The target is the Rus Holliday junction resolvase: MNSLTITIPLPARAVSQNSRAHFRVKANATKLQRGIARIQCKKALKGESPPKWKKASIAIHAFFRTKTHPDPANFIGSLKASFDGIEDSGVIENDKNLWPERPTFGTDKDCPHVTLIITEEVEP

The starting binder is a nanobody (VHH) of 113 residues: QVQLQESGGGLVQPGGSLRLSCAASGTGANLLNMGWYRQAPGKERELVASILRGDPTYYAESVEGRFTISRDNVKNTLYLQMNSLKPEDTAMYYCRDWDRNSWGQGTQVTVSS

The predicted pose of the binder on its target:
Amino acid sequence: MNSLTITIPLPARAVSQNSRAHFRVKANATKLQRGIARIQCKKALKGESPPKWKKASIAIHAFFRTKTHPDPANFIGSLKASFDGIEDSGVIENDKNLWPERPTFGTDKDCPHVTLIITEEVEP
Amino acid sequence: QVQLQESGGGLVQPGGSLRLSCAASGTGANLLNMGWYRQAPGKERELVASILRGDPTYYAESVEGRFTISRDNVKNTLYLQMNSLKPEDTAMYYCRDWDRNSWGQGTQVTVSS
Repeated sequence: MNSLTITIPLPARAVSQNSRAHFRVKANATKLQRGIARIQCKKALKGESPPKWKKASIAIHAFFRTKTHPDPANFIGSLKASFDGIEDSGVIENDKNLWPERPTFGTDKDCPHVTLIITEEVEP
Repeated sequence: QVQLQESGGGLVQPGGSLRLSCAASGTGANLLNMGWYRQAPGKERELVASILRGDPTYYAESVEGRFTISRDNVKNTLYLQMNSLKPEDTAMYYCRDWDRNSWGQGTQVTVSS
């Protein structure tokens, strides 16, 4: 197994600037995002032992409701919890060695989502 | 291991059309997350179009409305229909399988009078 593909919801918008309610909402959204990614990876493994890849690339294909989307760097940053979840699942040993490719931004009015394709990088 | 072979490139006049094919062979040749890239001389390779599991598609702004990506998993072949071709579309075109981190060898498209 050299790659794993998962689908996750778009990351929740950050809503925190000052209030404790906003802080709690952000923390809960982060935990949920992390858990979803972990579960989706476990599902994609189909009962196989997690591979603990030492180095991997991750292709990021985001589909928003409209053509409006965040800057690529900001979007990659919004996926931090998802990368943590991929590590939690055992797909990768350490998310420091998970290398994002430049994201693509498409449109899906009916089902906004992100497709993540994690591919083991094997020494040539 | 999957091997990818592009075909269908050639010389075409501005405004013309070409259909590129990318045939996949080998163990587990089912095409799921696929893309077309192109590279013009002196330029970086760029993603032109992609089609993913469940058939959502992406197109680079420069080709949207003119190019159509599709695949046929009975034939294990990825396609790129290129209409209204412009000289700026001149490049070597490559298909990519993200799941297997595999690339084809490329097919040349030249748009010239």

The site on the target is made mostly of β-strands, which carry Ser3, Ala59, His61, Phe63, Thr104 to Gly106, Thr115, Ile117 and Thr119. Loops add His69, Glu101 and Arg102, and a helix adds Pro72. Numbering runs sequentially along each chain and follows no antibody scheme. Every structure and binding effect described here is predicted by computer, and none is measured.

Each trial makes one substitution in the parent sequence, meaning the best design so far. The first parent is the starting nanobody, which cannot be placed on the target with confidence.

Against the target, D99Y makes for a worse predicted binder. It exchanges a small acidic side chain in CDR3, the nanobody's third binding loop, for a large aromatic one. Neither version has a reliable pose, so no contact can explain the drop.

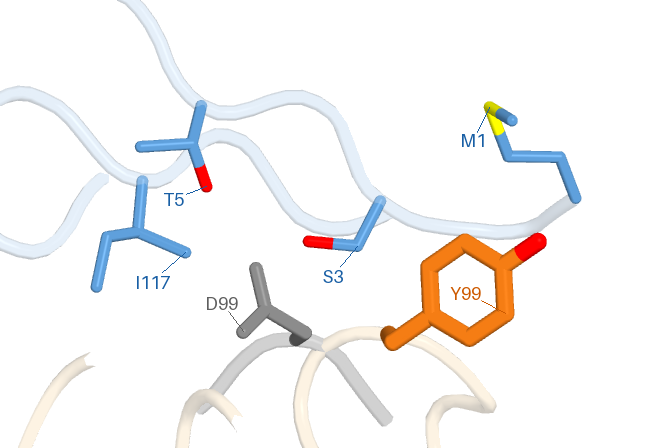
D99Y is shown near target Met1, Ser3, Thr5 and Ile117, with the old side chain in gray, the new one in orange and the target's residues in blue. These views use one predicted model apiece and draw its polar contacts as dashes; a bond that most other predictions lack is treated as absent in the text.

Once D99W is in the sequence, affinity is expected to be lower. Tryptophan offers a still larger ring system at the same position, but the binder's placement remains uncertain.

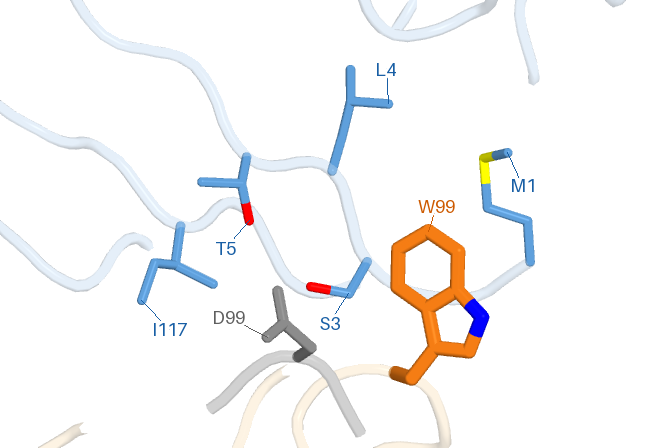
D99W is shown with target Met1, Ser3, Leu4, Thr5 and Ile117.

The binder with Y58E is a weaker predicted hit than the parent sequence. A CDR2 aromatic ring gives way to a negative charge. Losing nonpolar surface may be the cost, though without a trustworthy pose this is only a guess.

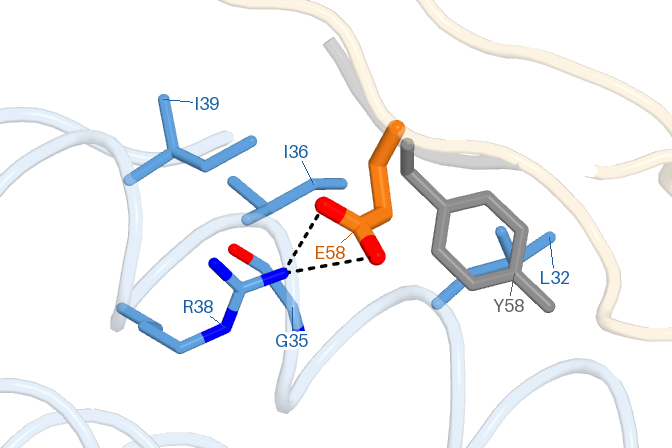
Y58E is shown with target Leu32, Gly35, Ile36, Arg38 and Ile39, the old binder laid onto the new pose.

Computed scoring of R96G against the target places it below the parent sequence. Glycine removes a long, positively charged side chain from CDR3 and loosens the backbone. The complex stays unresolved.

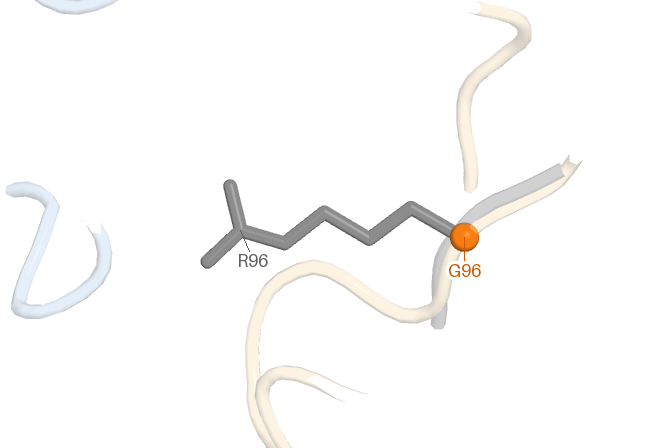
R96G is shown with the old binder laid onto the new pose and no target residue close enough to draw.

The L52G variant's modelled affinity for the target is lower than that of the parent sequence. The substitution strips a hydrophobic side chain from CDR2, which plausibly leaves less to bury, but there is no dependable interface to check this against.

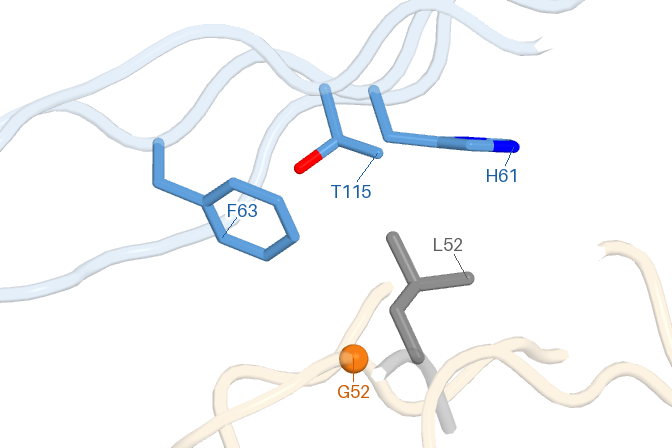
L52G is shown with target His61, Phe63 and Thr115.

When it comes to N33G, predicted binding gets worse. CDR1 loses an amide able to form hydrogen bonds and gains flexibility. The nanobody still has no settled position, so the cause is unclear.

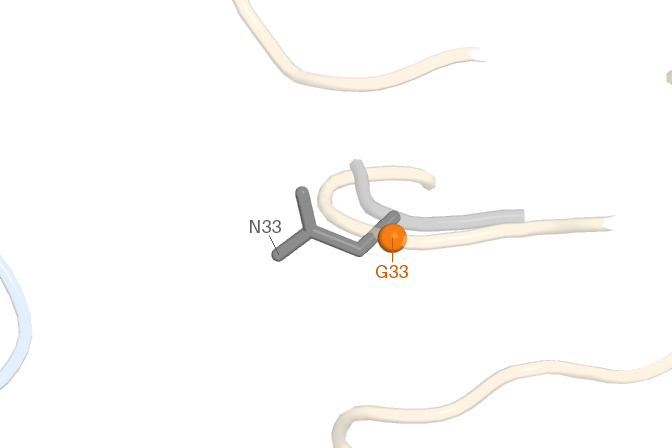
N33G is shown with the old binder laid onto the new pose and no target residue within drawing range.

Against the target, L52F makes for a worse binder in the prediction. Phenylalanine keeps this CDR2 position hydrophobic but replaces a branched side chain with a larger, flat one. No clear pose emerges, and hydrophobicity alone appears insufficient here.

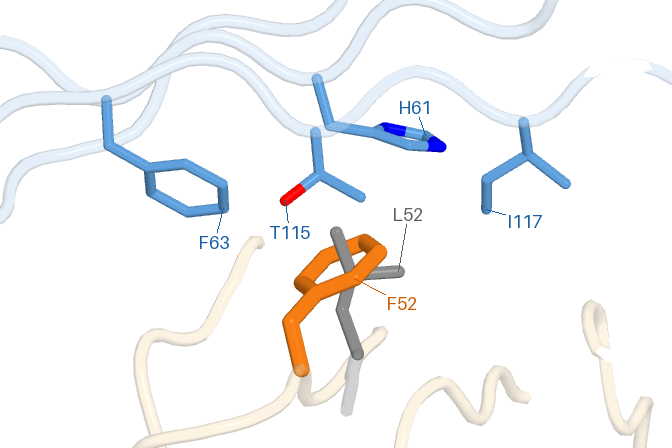
L52F is shown with target His61, Phe63, Thr115 and Ile117.

Once D99G is in the sequence, computed affinity is lower. Removing the CDR3 aspartate's side chain leaves the placement in doubt, just as enlarging it does.

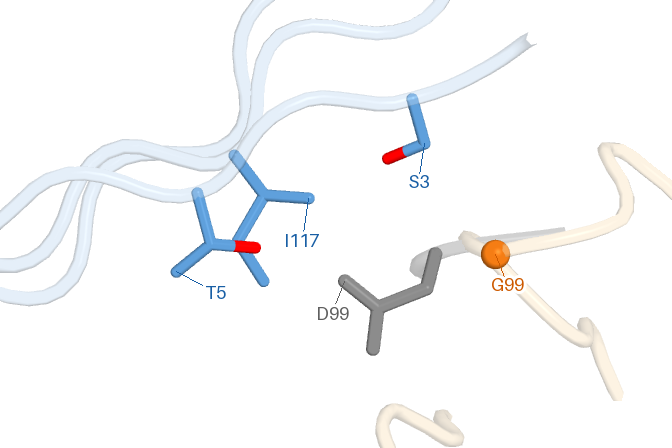
D99G is shown with target Ser3, Thr5 and Ile117.

The binder with L52Y is modelled as a weaker hit than the parent sequence. Tyrosine brings a ring with a polar hydroxyl to CDR2, again without a credible pose. Taken with glycine and phenylalanine, it suggests that leucine's size and shape matter.

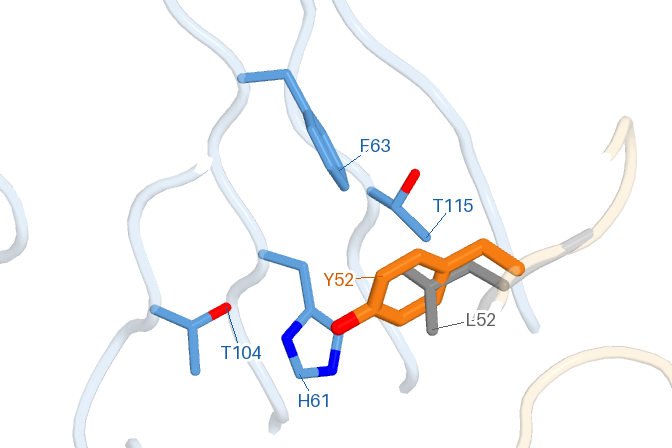
L52Y is shown with target His61, Phe63, Thr104 and Thr115.

Scoring of D99N places its predicted binding below that of the parent sequence. Asparagine has nearly the shape of aspartate but no charge, so this is a cleaner comparison than the earlier ones at this CDR3 position. The negative charge may be useful, although the pose is too uncertain to identify a partner.

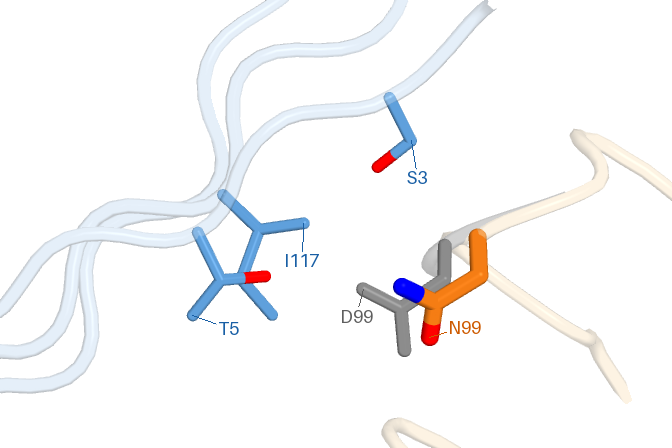
D99N is shown with target Ser3, Thr5 and Ile117.

Compared with the parent sequence, the T57L variant has lower predicted affinity. A small polar residue in CDR2 becomes larger and hydrophobic, with no reliable contacts to interpret. The starting nanobody is therefore still the parent.

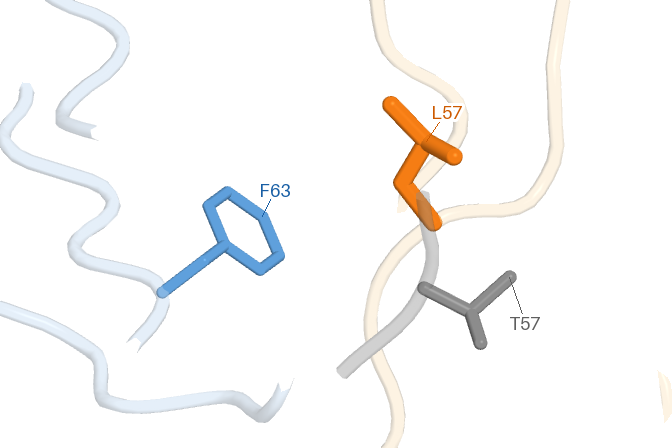
T57L is shown with target Phe63.

When it comes to P56K, predicted binding gets far better. The nanobody now takes a well-defined position on the target, yet its new CDR2 lysine makes no consistent contact there, so direct contacts do not explain the gain. Proline restricts the backbone and lacks an amide hydrogen, and replacing it may let CDR2 present neighboring residues more favorably. The added charge could also contribute, and this trial cannot separate the two effects. P56K is carried forward.

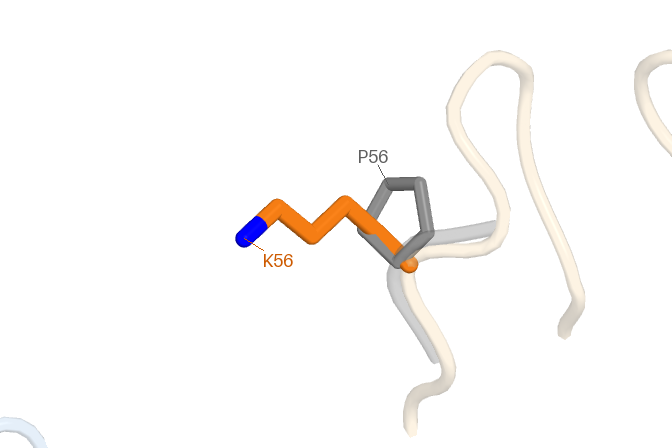
P56K is shown with the old binder laid onto the new pose and no target residue near enough to draw.

Against the target, L52R makes for a far worse predicted binder. In the parent sequence, Leu52 of CDR2 rests against target Ile117, a pairing of two aliphatic side chains. With arginine, the well-defined pose is lost. A charged group is costly to bury against such a surface, and the earlier variants also point to a need for a medium-sized, branched hydrophobic residue. Leu52 stays.

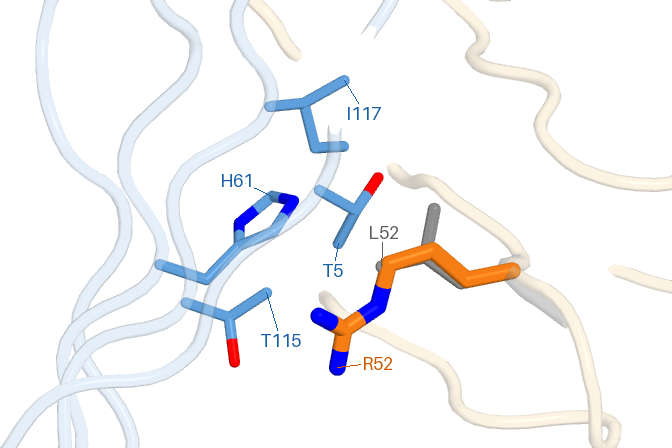
L52R is shown with target Thr5, His61, Thr115 and Ile117, the variant laid onto the earlier design's pose.

Once W98F is in the sequence, affinity is predicted to be higher. The binder's Trp98, in CDR3, lies against target Ala59 and Ile117, and phenylalanine touches the same residues. Since the partners are unchanged, the contacts alone do not account for the improvement. The smaller, wholly nonpolar ring may simply fit this hydrophobic patch more comfortably. W98F joins P56K in the parent sequence.

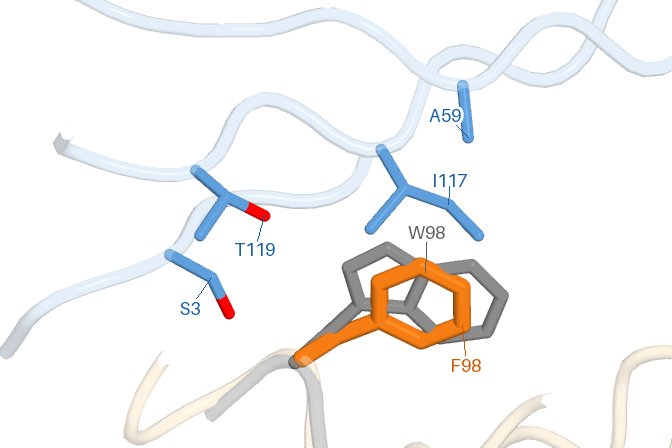
W98F is shown with target Ser3, Ala59, Ile117 and Thr119.

The binder with D99Y, tried now in this new background, is a weaker predicted hit than the parent sequence. This time there are contacts to compare. The binder's Asp99 forms a hydrogen bond with target Ser3, whereas tyrosine gives up that bond and leans on target Met1. Packing against a chain terminus, which is often mobile, may be poor compensation. A charged carboxylate is also a strong hydrogen-bond acceptor, which would fit the earlier preference for aspartate over asparagine, glycine and tryptophan. Asp99 is kept.

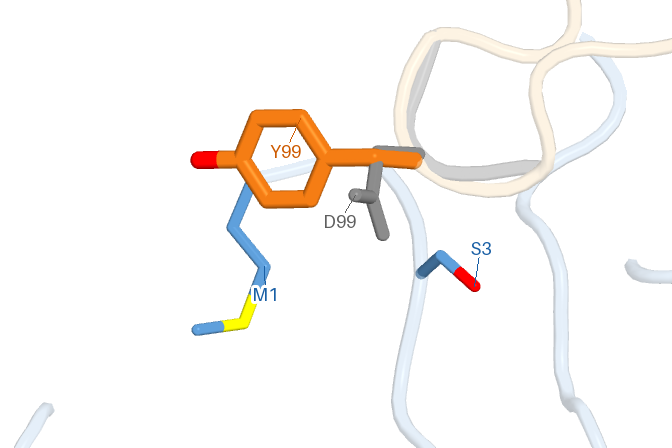
D99Y is shown with target Met1 and Ser3.

Computed scoring of F98M places it far below the parent sequence. Methionine still touches target Ile117, and its backbone forms hydrogen bonds with target Ser3 and Thr119, but the contact with target Ala59 disappears. Elsewhere, the binder's Glu46 gains a salt bridge to target Arg102, while the binder's Ser50 no longer sits against target His61.

New polar contacts thus need not mean a better design, since polar groups must shed water to form them. A likely reading is that a flexible chain covers this patch less well than a rigid, compact ring. Phe98 remains.

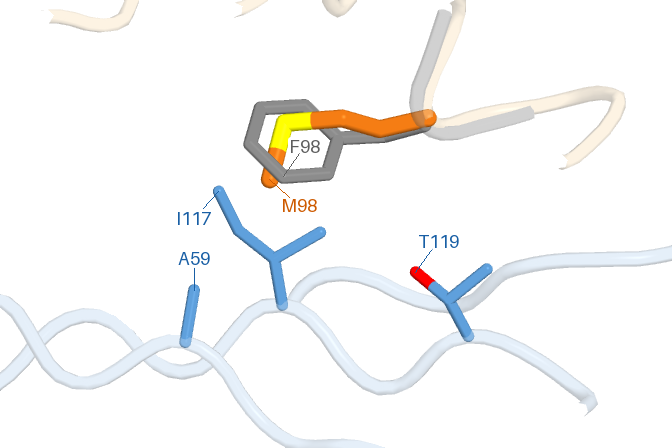
F98M is shown with target Ala59, Ile117 and Thr119.

The Y58L variant's modelled affinity is far higher than that of the parent sequence. Tyr58, in the binder's CDR2, lies against target His61, Phe63 and Thr115 and forms a hydrogen bond with that threonine. Leucine gives up Thr115, keeps His61 and Phe63, and also reaches target Ala62, Thr104, Phe105 and Gly106.

Other contacts move with it. The binder's Leu52 leaves target Ile117 for His61, Phe63 and Thr115, and the binder's Leu47 and Ser50 stop packing against target His61. A smaller side chain reaching a new strand suggests that the nanobody has reseated itself, perhaps because the tyrosine ring was holding it off. Glutamate here scored worse, albeit in the starting background, so the benefit probably depends on staying hydrophobic as well as losing bulk. Y58L is carried forward.

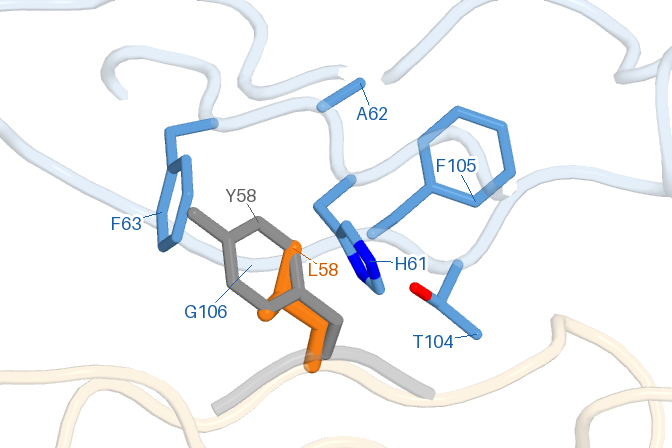
Y58L is shown with target His61, Ala62, Phe63, Thr104, Phe105 and Gly106, the old binder laid onto the new pose.

When it comes to S50G, predicted binding gets far worse. In the parent sequence, Ser50 of CDR2 forms a hydrogen bond with target His61. With glycine, the nanobody can no longer be placed reliably. The serine may supply a polar partner for a histidine otherwise crowded by the binder's hydrophobic side chains, and glycine's flexibility may also unsettle the base of CDR2. Ser50 is retained.

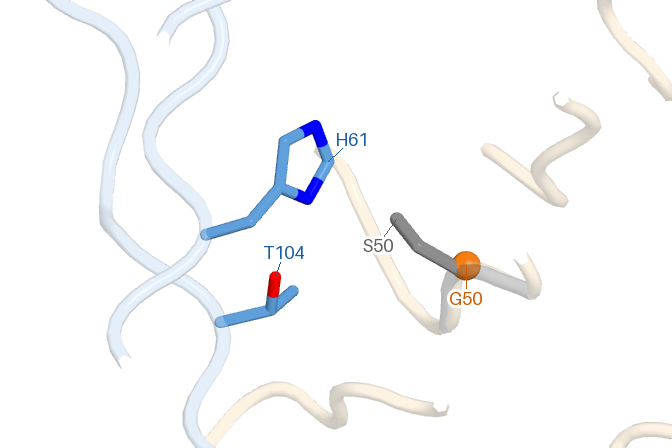
S50G is shown with target His61 and Thr104, the variant laid onto the earlier design's pose.

The best design overall carries P56K+Y58L+W98F: QVQLQESGGGLVQPGGSLRLSCAASGTGANLLNMGWYRQAPGKERELVASILRGDKTLYAESVEGRFTISRDNVKNTLYLQMNSLKPEDTAMYYCRDFDRNSWGQGTQVTVSS

It is predicted to bind far better than the starting nanobody, and its interface is modelled with confidence.

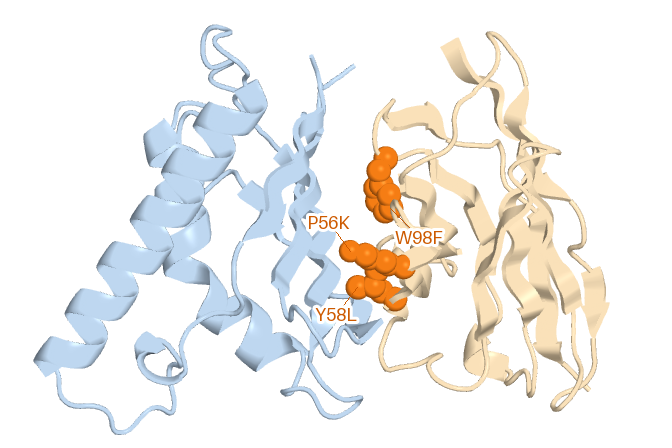
The whole final complex is shown with the target in pale blue, the binder in pale orange and the side chains of P56K+Y58L+W98F as orange spheres.

Against this target, the predictions favor hydrophobic side chains of well-matched size laid across the strands. In the binder's CDR2, that means leucine at both 52 and 58, sharing target His61 and Phe63, with Leu58 extending to the strand from Thr104 to Gly106. In CDR3 it means phenylalanine at 98, which in the final complex covers target Ala59, His61 and Ile117 while its backbone forms a hydrogen bond with target Ser3. Binder position 56 is better as lysine than as proline, possibly for the backbone's sake, and the lysine ends up against target Phe63. The predictions also favor serine at 50, hydrogen-bonded to target His61, and aspartate at 99, although Asp99 is not among the final contacts.

Other modelled contacts surround this center. The binder's Arg96 forms a salt bridge with target Glu101 and a hydrogen bond with target Thr119. Its Tyr37 also forms a hydrogen bond with Glu101, and its Tyr59 pairs backbone to backbone with target Phe105. Binder Leu47 touches target Thr104, binder Glu61 meets target His69 and Pro72, and binder Asn101 rests on target Thr119. Of these binder residues only Arg96 is substituted in a trial, so the importance of the others is untested.

The predictions argue against glycine at binder positions 33, 50, 52, 96 and 99, aromatic rings or arginine at 52, glutamate or tyrosine at 58, methionine or tryptophan at 98, and aromatic rings or asparagine at 99. At 58 and 98 in particular, they favor a nonpolar side chain that fits over one that brings extra hydrogen bonds.